A phenylalanine on a short helix, set among loops rich in charged residues, marks this site on a LytTR family transcriptional regulator from a Chitinophagaceae bacterium. The binder is a nanobody, and numbering runs sequentially along each chain. All structures and binding effects here are computed, not measured.

Target: MQWKEGKEEVRIAHPTDFYPKKMILKQGTRNYLLDTKDIVYCYSQNKVVYIVDANNQKYISDKSLLRLETELDPRSFFKANRTQIINFNFIRSFVTHERSKMKVEMKALAKDQTILISQTRVNAFRQWLYQQL

Starting nanobody: QVQLQESGGGLVQAGGSLRLSCTYSGQTDGTVPMGWFRQAPGKERETVATIATSNGGAQYADAVKGRFTISRDNAKDTVYLEMNSLKPEDTAVYYCASIIYEGGRYYADNWGQGTQVTVSS

Co-folded model of the target and the binder:
Amino acid sequence: MQWKEGKEEVRIAHPTDFYPKKMILKQGTRNYLLDTKDIVYCYSQNKVVYIVDANNQKYISDKSLLRLETELDPRSFFKANRTQIINFNFIRSFVTHERSKMKVEMKALAKDQTILISQTRVNAFRQWLYQQL
Amino acid sequence: QVQLQESGGGLVQAGGSLRLSCTYSGQTDGTVPMGWFRQAPGKERETVATIATSNGGAQYADAVKGRFTISRDNAKDTVYLEMNSLKPEDTAVYYCASIIYEGGRYYADNWGQGTQVTVSS
Repeated sequence: MQWKEGKEEVRIAHPTDFYPKKMILKQGTRNYLLDTKDIVYCYSQNKVVYIVDANNQKYISDKSLLRLETELDPRSFFKANRTQIINFNFIRSFVTHERSKMKVEMKALAKDQTILISQTRVNAFRQWLYQQL
Repeated sequence: QVQLQESGGGLVQAGGSLRLSCTYSGQTDGTVPMGWFRQAPGKERETVATIATSNGGAQYADAVKGRFTISRDNAKDTVYLEMNSLKPEDTAVYYCASIIYEGGRYYADNWGQGTQVTVSS
């Protein structure tokens, strides 16, 4: 039967106020206060989650990627794949890559991170991107 | 996999108060945005109030501002709707749902079974 998952579209009257504009990252006794608009991307590597800001500062996150995905404003942030979340406002360019994947270049990217949109996510990425324009 | 169960509905006189609860389960990590919705007989389901993740804000339909308060207690996996100064127009089945963003749009999903609120004059 039905496989439409019972979703109903809803209108959020004030989307900019719906998500937190700041977050606190806790590392032992130290707390980092970040404005979410300054987050360039988040990624998971070897079970550790990192957040990179617009000044190329890298933080170890006490929040999982799943939690970051739910706390960050989805109009600005997109989960590119299982290990990476990117911010629309810091995308420089994107290009088709092997087997209809997409490679994304970020404006303030640390050199060690390649951002790939998997083939199955490319249409969602295009829709998300053009909704911002 | 989120499963939701509403409770707290009932019959109340106009001007009275009720608190609805929505308990969620099946979630593995984090908190998600949630909402309360209602459907009166012969009408479409409408948004009543939404609440963001743990540090975000709440939003309300104009018809309930100042009378209803949405809140959450993540330690109990529960979202509440405190309804004060109830009016006969508030009579409806009240549902909770999680809110997801997909394809540039917001959707309510993982609907509970609903709880009836009846406000008599």

Mutations are always in the nanobody, and the residues they contact are the target's. Each mutant is built on, and compared with, the best design so far.

In CDR2, Ala52 rests against Phe18, while Thr53 grazes Pro20, Thr70 and Glu71. What do p.Ala52Ile and p.Thr53Ser do?

Result: The modelled interface deteriorates, and no reliable pose emerges. Isoleucine may crowd Phe18, though either mutation could be responsible.

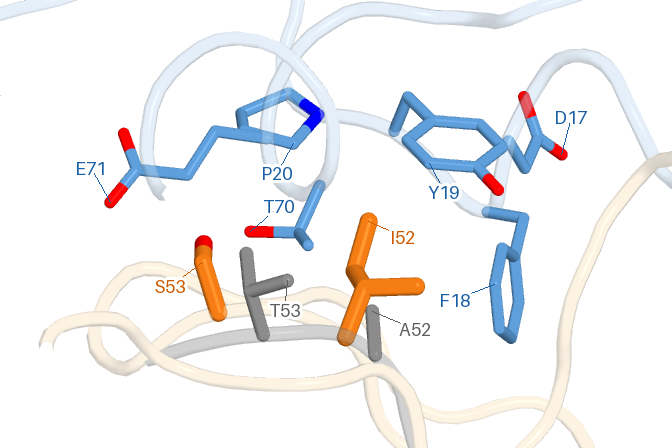
Mutations p.Ala52Ile and p.Thr53Ser near Phe18 and Pro20, with old side chains gray, new ones orange and target residues blue. Here and below, any dashes link polar atoms that lie close in one sampled model; the description keeps to bonds found in a majority of the models.

Pro33 in CDR1 touches Phe18 and Tyr19; Ser54 in CDR2 has no steady partner. How do p.Pro33Ala and p.Ser54Ala fare?

Result: Computed binding goes up sharply, and both are kept. Ala33 retains Phe18, and Ala54 meets Pro20 and Glu71. The nanobody's Val32 and Tyr106 now reach Phe18, and Tyr106 hydrogen-bonds to Tyr19, although some contacts elsewhere lapse. Small nonpolar side chains probably let the loops settle around Phe18.

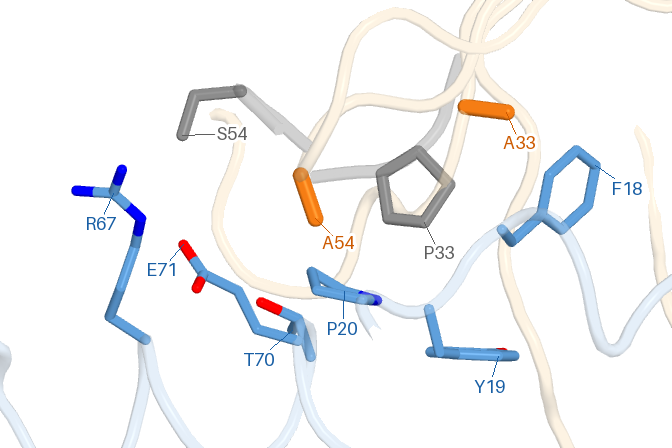
Mutations p.Pro33Ala and p.Ser54Ala near Phe18, Tyr19, Pro20 and Glu71.

Ala54 lies against Pro20 and Glu71, and CDR3's Glu102 forms a salt bridge with Lys7. What about p.Ala54Val with p.Glu102Asp?

Result: The pair is computed to be highly unfavorable. Both positions keep their partners, so the contacts do not explain it.

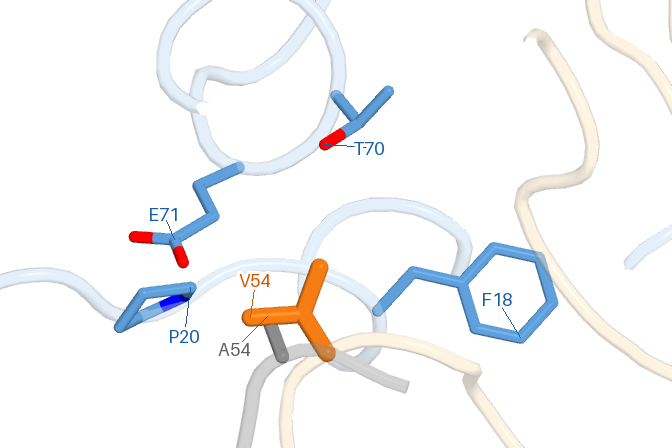
Mutation p.Ala54Val beside Pro20 and Glu71.

In CDR3, Gly104 brushes Gln131, and Ala108 makes a backbone hydrogen bond with Glu8. What follows from p.Gly104Tyr and p.Ala108Pro?

Result: Computed binding drops steeply, with no dependable pose. Proline lacks an amide hydrogen and may disrupt the backbone pairing; tyrosine may also strain the loop.

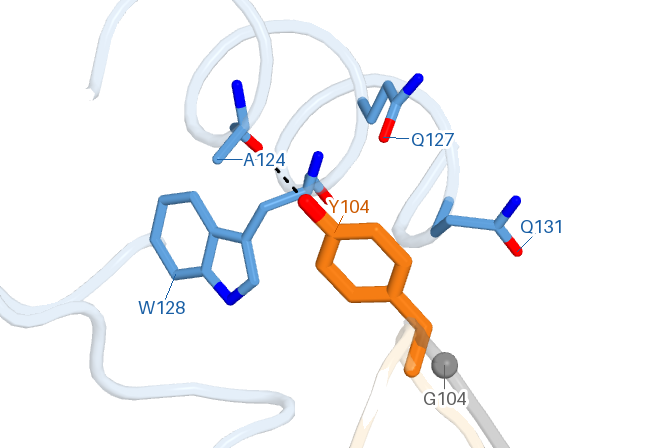
Mutation p.Gly104Tyr near Trp128 and Gln131.

CDR2's Gln59 touches His14 and hydrogen-bonds to its backbone; CDR3's Arg105 forms a salt bridge with Glu9. How do p.Gln59Met and p.Arg105Pro compare?

Result: They are expected to reduce affinity. Met59 contacts Ile12, His14 and Phe18, and Pro105 touches Glu9, but both polar links vanish. Proline may also constrain the backbone beside Tyr106.

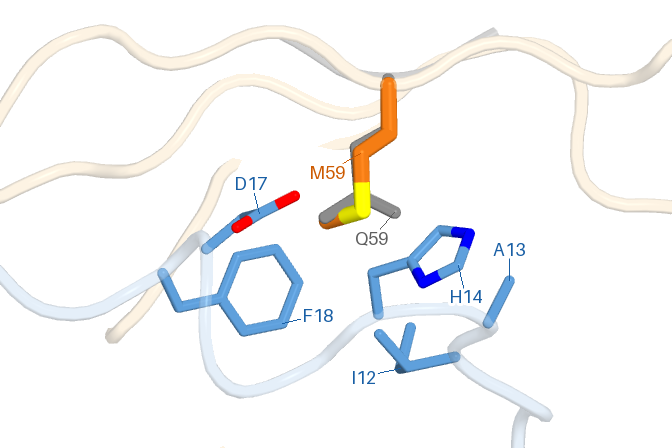
Mutation p.Gln59Met among Ile12, His14 and Phe18.

Tyr107 in CDR3 lies along Lys7, Glu8 and Glu9. What does p.Tyr107Phe do?

Result: Computed binding holds steady, and the tyrosine stays. Phenylalanine keeps the same neighbors, suggesting that the hydroxyl adds little.

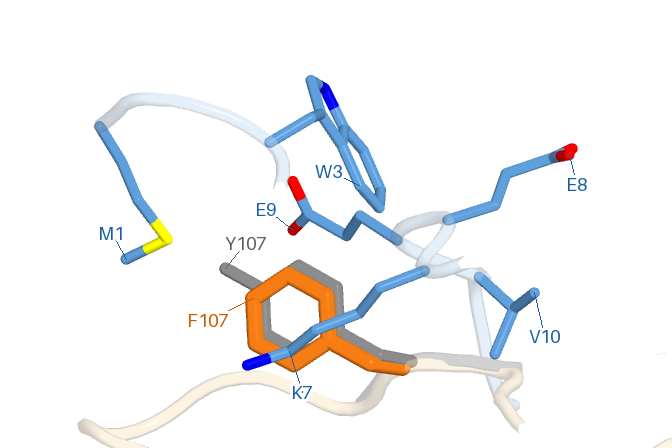
Mutation p.Tyr107Phe along Lys7, Glu8 and Glu9.

CDR1's Gly30 skims Thr70, and Ala108 pairs with the Glu8 backbone. What comes of p.Gly30Val and p.Ala108Thr?

Result: The modelled interface deteriorates. Val30 reaches Leu66, and Thr108 adds hydrogen bonds to the Gly6 and Glu8 backbone. However, the nanobody's Val32 and Thr50 leave Phe18 as Asn55 arrives, a rearrangement that may outweigh the gains.

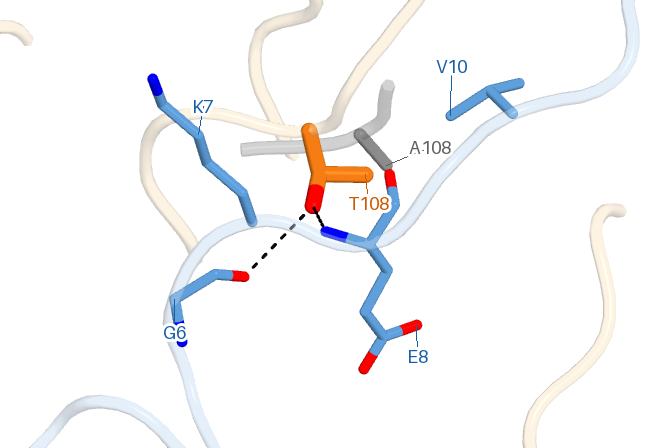
Mutation p.Ala108Thr beside Gly6 and Glu8.

CDR3's Tyr106 pairs with the Val10 backbone, nestles against Ile12, Pro15 and Phe18, and hydrogen-bonds to Tyr19. Ala54 touches Pro20 and Glu71. How do p.Ala54Asn and p.Tyr106Trp fare?

Result: They are expected to reduce affinity greatly. Trp106 keeps the packing but loses the Tyr19 hydrogen bond, while Asn54 trades Pro20 for a bond to the Thr70 backbone. Either larger side chain may fit poorly.

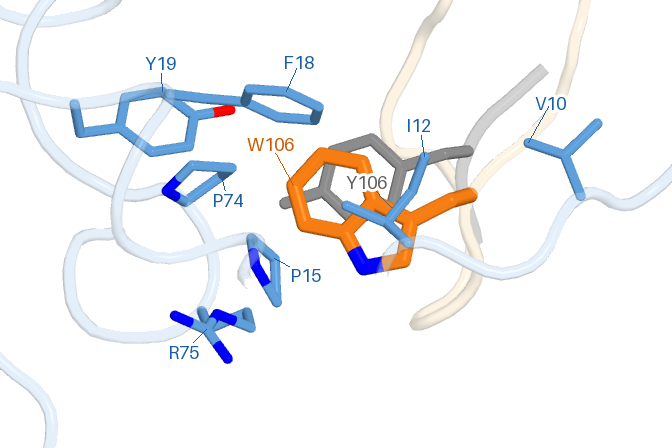
Mutation p.Tyr106Trp among Ile12, Pro15, Phe18 and Tyr19.

Tyr101 in CDR3 leans on Pro74, and Ala108 bonds to the Glu8 backbone. What happens with p.Tyr101Phe and p.Ala108Asp?

Result: The modelled interface deteriorates badly, and the pose becomes uncertain. Glu8 may repel the aspartate, but the missing hydroxyl could matter too.

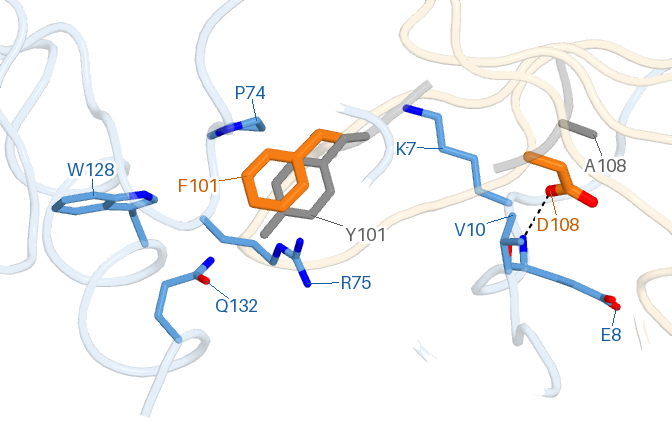
Mutations p.Tyr101Phe and p.Ala108Asp near Pro74 and Glu8.

CDR2's Asn55 only grazes Asp17 through Pro20, and Arg105 pairs its charge with Glu9. What do p.Asn55Tyr and p.Arg105Asn bring?

Result: Predicted affinity is essentially unchanged, and neither is kept. Tyr55 covers that stretch and hydrogen-bonds to the Asp17 backbone; Asn105 touches Glu9 without a salt bridge. Gain and loss may cancel, or both may be minor.

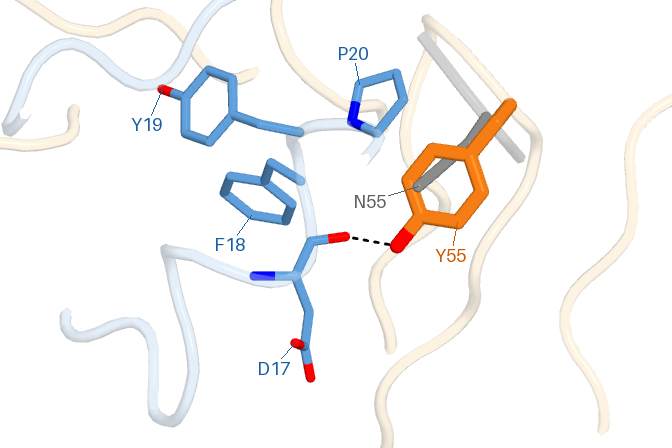
Mutation p.Asn55Tyr beside Asp17, Phe18, Tyr19 and Pro20.

Gln59 bonds to the His14 backbone, and Tyr107 covers Lys7 through Glu9. What is the effect of p.Gln59Asp and p.Tyr107Arg?

Result: Computed binding goes down a long way, despite new hydrogen bonds from Asp59 to His14 and from Arg107 to the Lys7 backbone. These may not repay the cost of shielding charges from water, or of losing the ring.

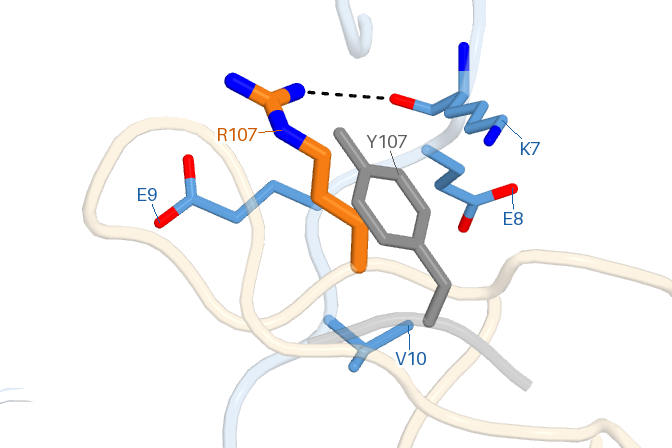
Mutation p.Tyr107Arg along Lys7, Glu8 and Glu9.

Ala33 touches Phe18, as does Tyr106, which also bonds to Tyr19. How do p.Ala33Val and p.Tyr106Ile perform?

Result: The combination is computed to be very unfavorable and yields no trustworthy pose. Isoleucine cannot reproduce tyrosine's hydroxyl bond, and valine may crowd Phe18.

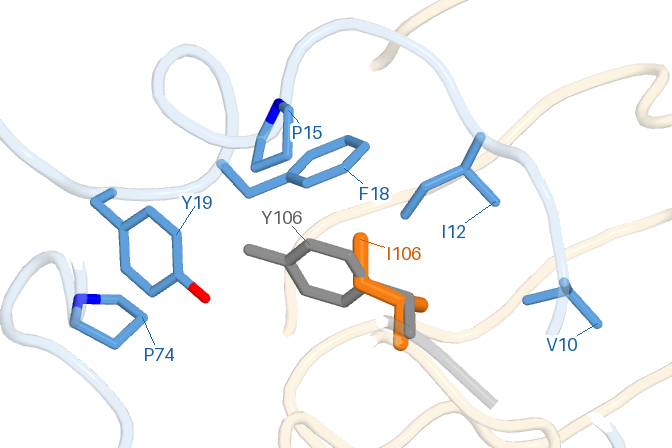
Mutation p.Tyr106Ile near Ile12, Phe18 and Tyr19.

CDR1's Asp29 rests on Leu66, and Tyr106 spans Ile12 to Tyr19. What about p.Asp29Ser with p.Tyr106Val?

Result: Computed binding falls heavily, with no settled pose. Valine probably leaves the tyrosine's space underfilled, though the serine's share is unknown.

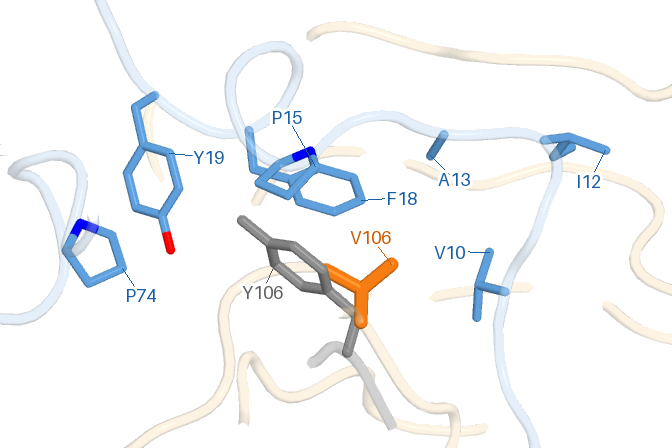
Mutation p.Tyr106Val near Ile12, Pro15 and Phe18.

Gly30 skims Thr70, and CDR2's Gly57 has no lasting contact. What do p.Gly30Arg and p.Gly57Ala do?

Result: The modelled interface improves, and both carry forward. Arg30 and Ala57 only brush Thr70 and Asp17, respectively, while the nanobody's Asn55 gains Pro20 and its Thr47 bonds to the Arg11 backbone. Replacing flexible glycines may steady the loops.

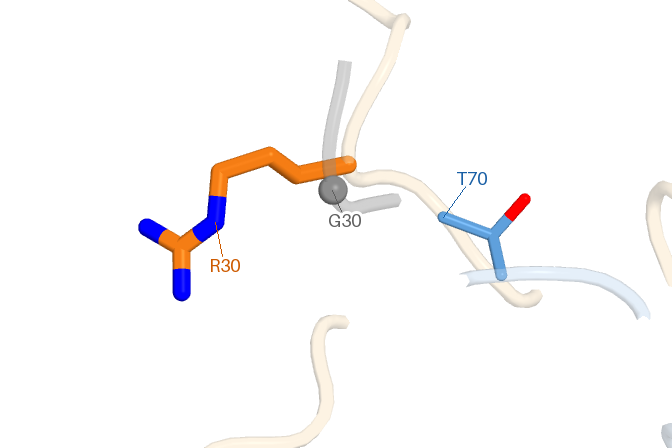
Mutation p.Gly30Arg near Thr70.

Tyr101 still leans on Pro74. How does p.Tyr101Leu fare?

Result: It is expected to reduce affinity severely. Leucine keeps Pro74, but Val32 loses Thr70, Ala54 loses Glu71, and Tyr106 loses its bond to Tyr19. The tyrosine seems to help position the wider interface.

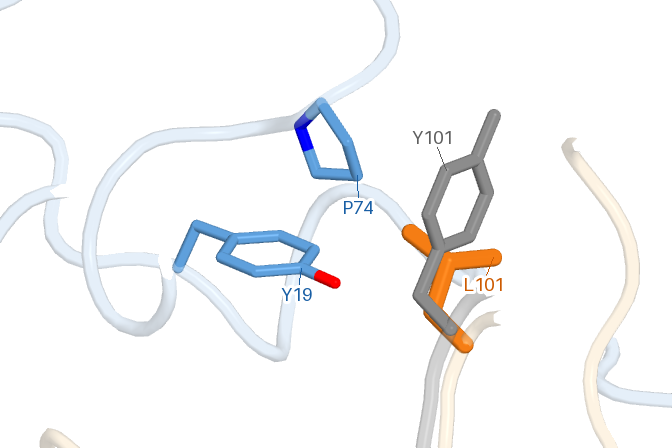
Mutation p.Tyr101Leu near Pro74 and Tyr19.

Thr53 now grazes Arg67, and Arg105 bridges to Glu9. What follows from p.Thr53Trp and p.Arg105Lys?

Result: The modelled interface is about the same, so neither is adopted. Trp53 hardly reaches Arg67, suggesting room to spare, and lysine preserves the salt bridge.

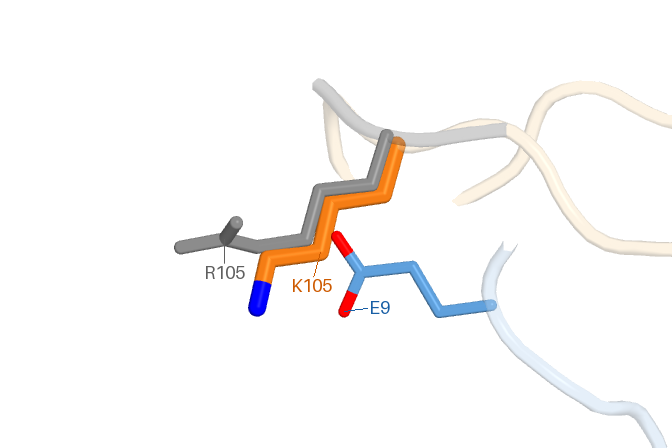
Mutation p.Arg105Lys beside Glu9.

Asn55 now sits against Pro20. What does p.Asn55Thr do?

Result: It is expected to enhance affinity and is kept. Thr55 hydrogen-bonds to the Asp17 backbone and touches Tyr19 and Pro20. CDR1 gains contacts with Leu66, Arg67 and Thr70, while Thr47 and Thr50 lose theirs with Arg11 and Phe18. Since Tyr55 also bonded to Asp17, threonine's compact shape may be part of the benefit.

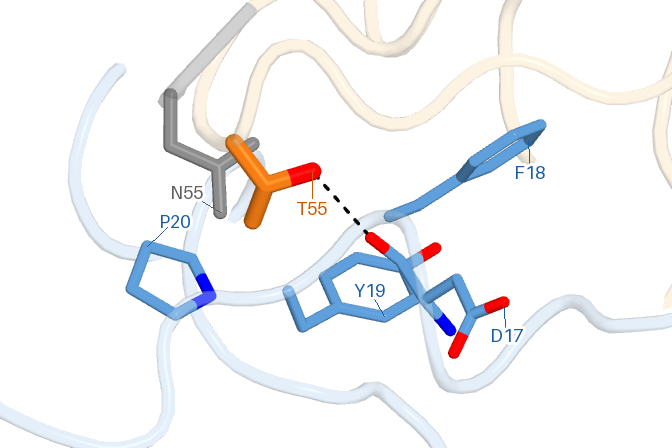
Mutation p.Asn55Thr beside Asp17, Tyr19 and Pro20.

Ala57 now rests on Asp17, and Tyr106 retains its contacts with Val10, Ile12, Pro15, Phe18 and Tyr19. How do p.Ala57Pro and p.Tyr106Ser compare?

Result: Computed binding goes down drastically, leaving no credible pose. Serine is probably too short to replace tyrosine, and proline may distort CDR2.

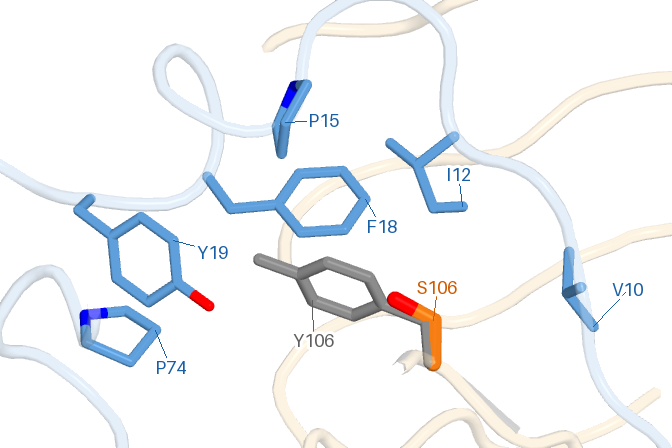
Mutation p.Tyr106Ser, overlaid on the earlier design's pose, near Ile12, Phe18 and Tyr19.

The best design overall carries p.Gly30Arg, p.Pro33Ala, p.Ser54Ala, p.Asn55Thr and p.Gly57Ala. Its modelled interface is confident and far better than the starting one.

Final nanobody: QVQLQESGGGLVQAGGSLRLSCTYSGQTDRTVAMGWFRQAPGKERETVATIATATGAAQYADAVKGRFTISRDNAKDTVYLEMNSLKPEDTAVYYCASIIYEGGRYYADNWGQGTQVTVSS

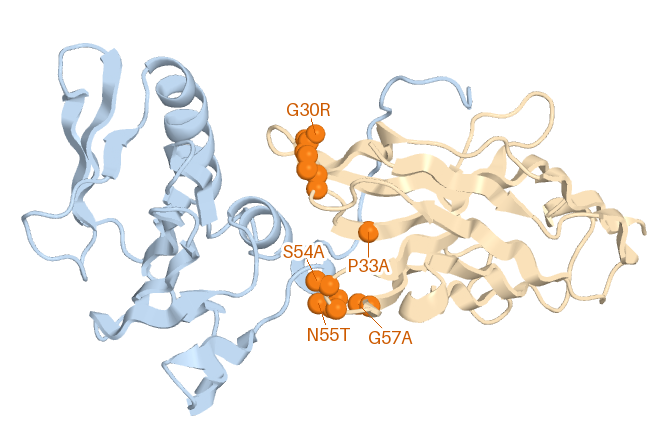
The final complex, target pale blue and nanobody pale orange, with mutated side chains as orange spheres.

The predictions favor small nonpolar side chains around the target's Phe18 and Pro20: Val32 and alanines at nanobody positions 33, 52 and 54. Beside them, compact Thr55 bonds to the Asp17 backbone, Ala57 rests on Asp17, and Gln59 bonds to His14. CDR1 covers the target's Leu66, Arg67 and Thr70.

In CDR3, they favor Tyr101 on Pro74, Tyr106 packing on Phe18 and bonding to Tyr19, and an aromatic ring at 107. The backbones of Tyr106 and Ala108 pair with the target's Val10 and Glu8. Salt bridges join the nanobody's Arg45, Glu102 and Arg105 to Glu8, Lys7 and Glu9, though position 105 appears tolerant.

They disfavor leucine at 101, replacing Tyr106 or Ala108, and enlarging the alanines at 33, 52 and 54, although all but the first rest on paired mutations. Extra hydrogen bonds alone do not guarantee better computed binding.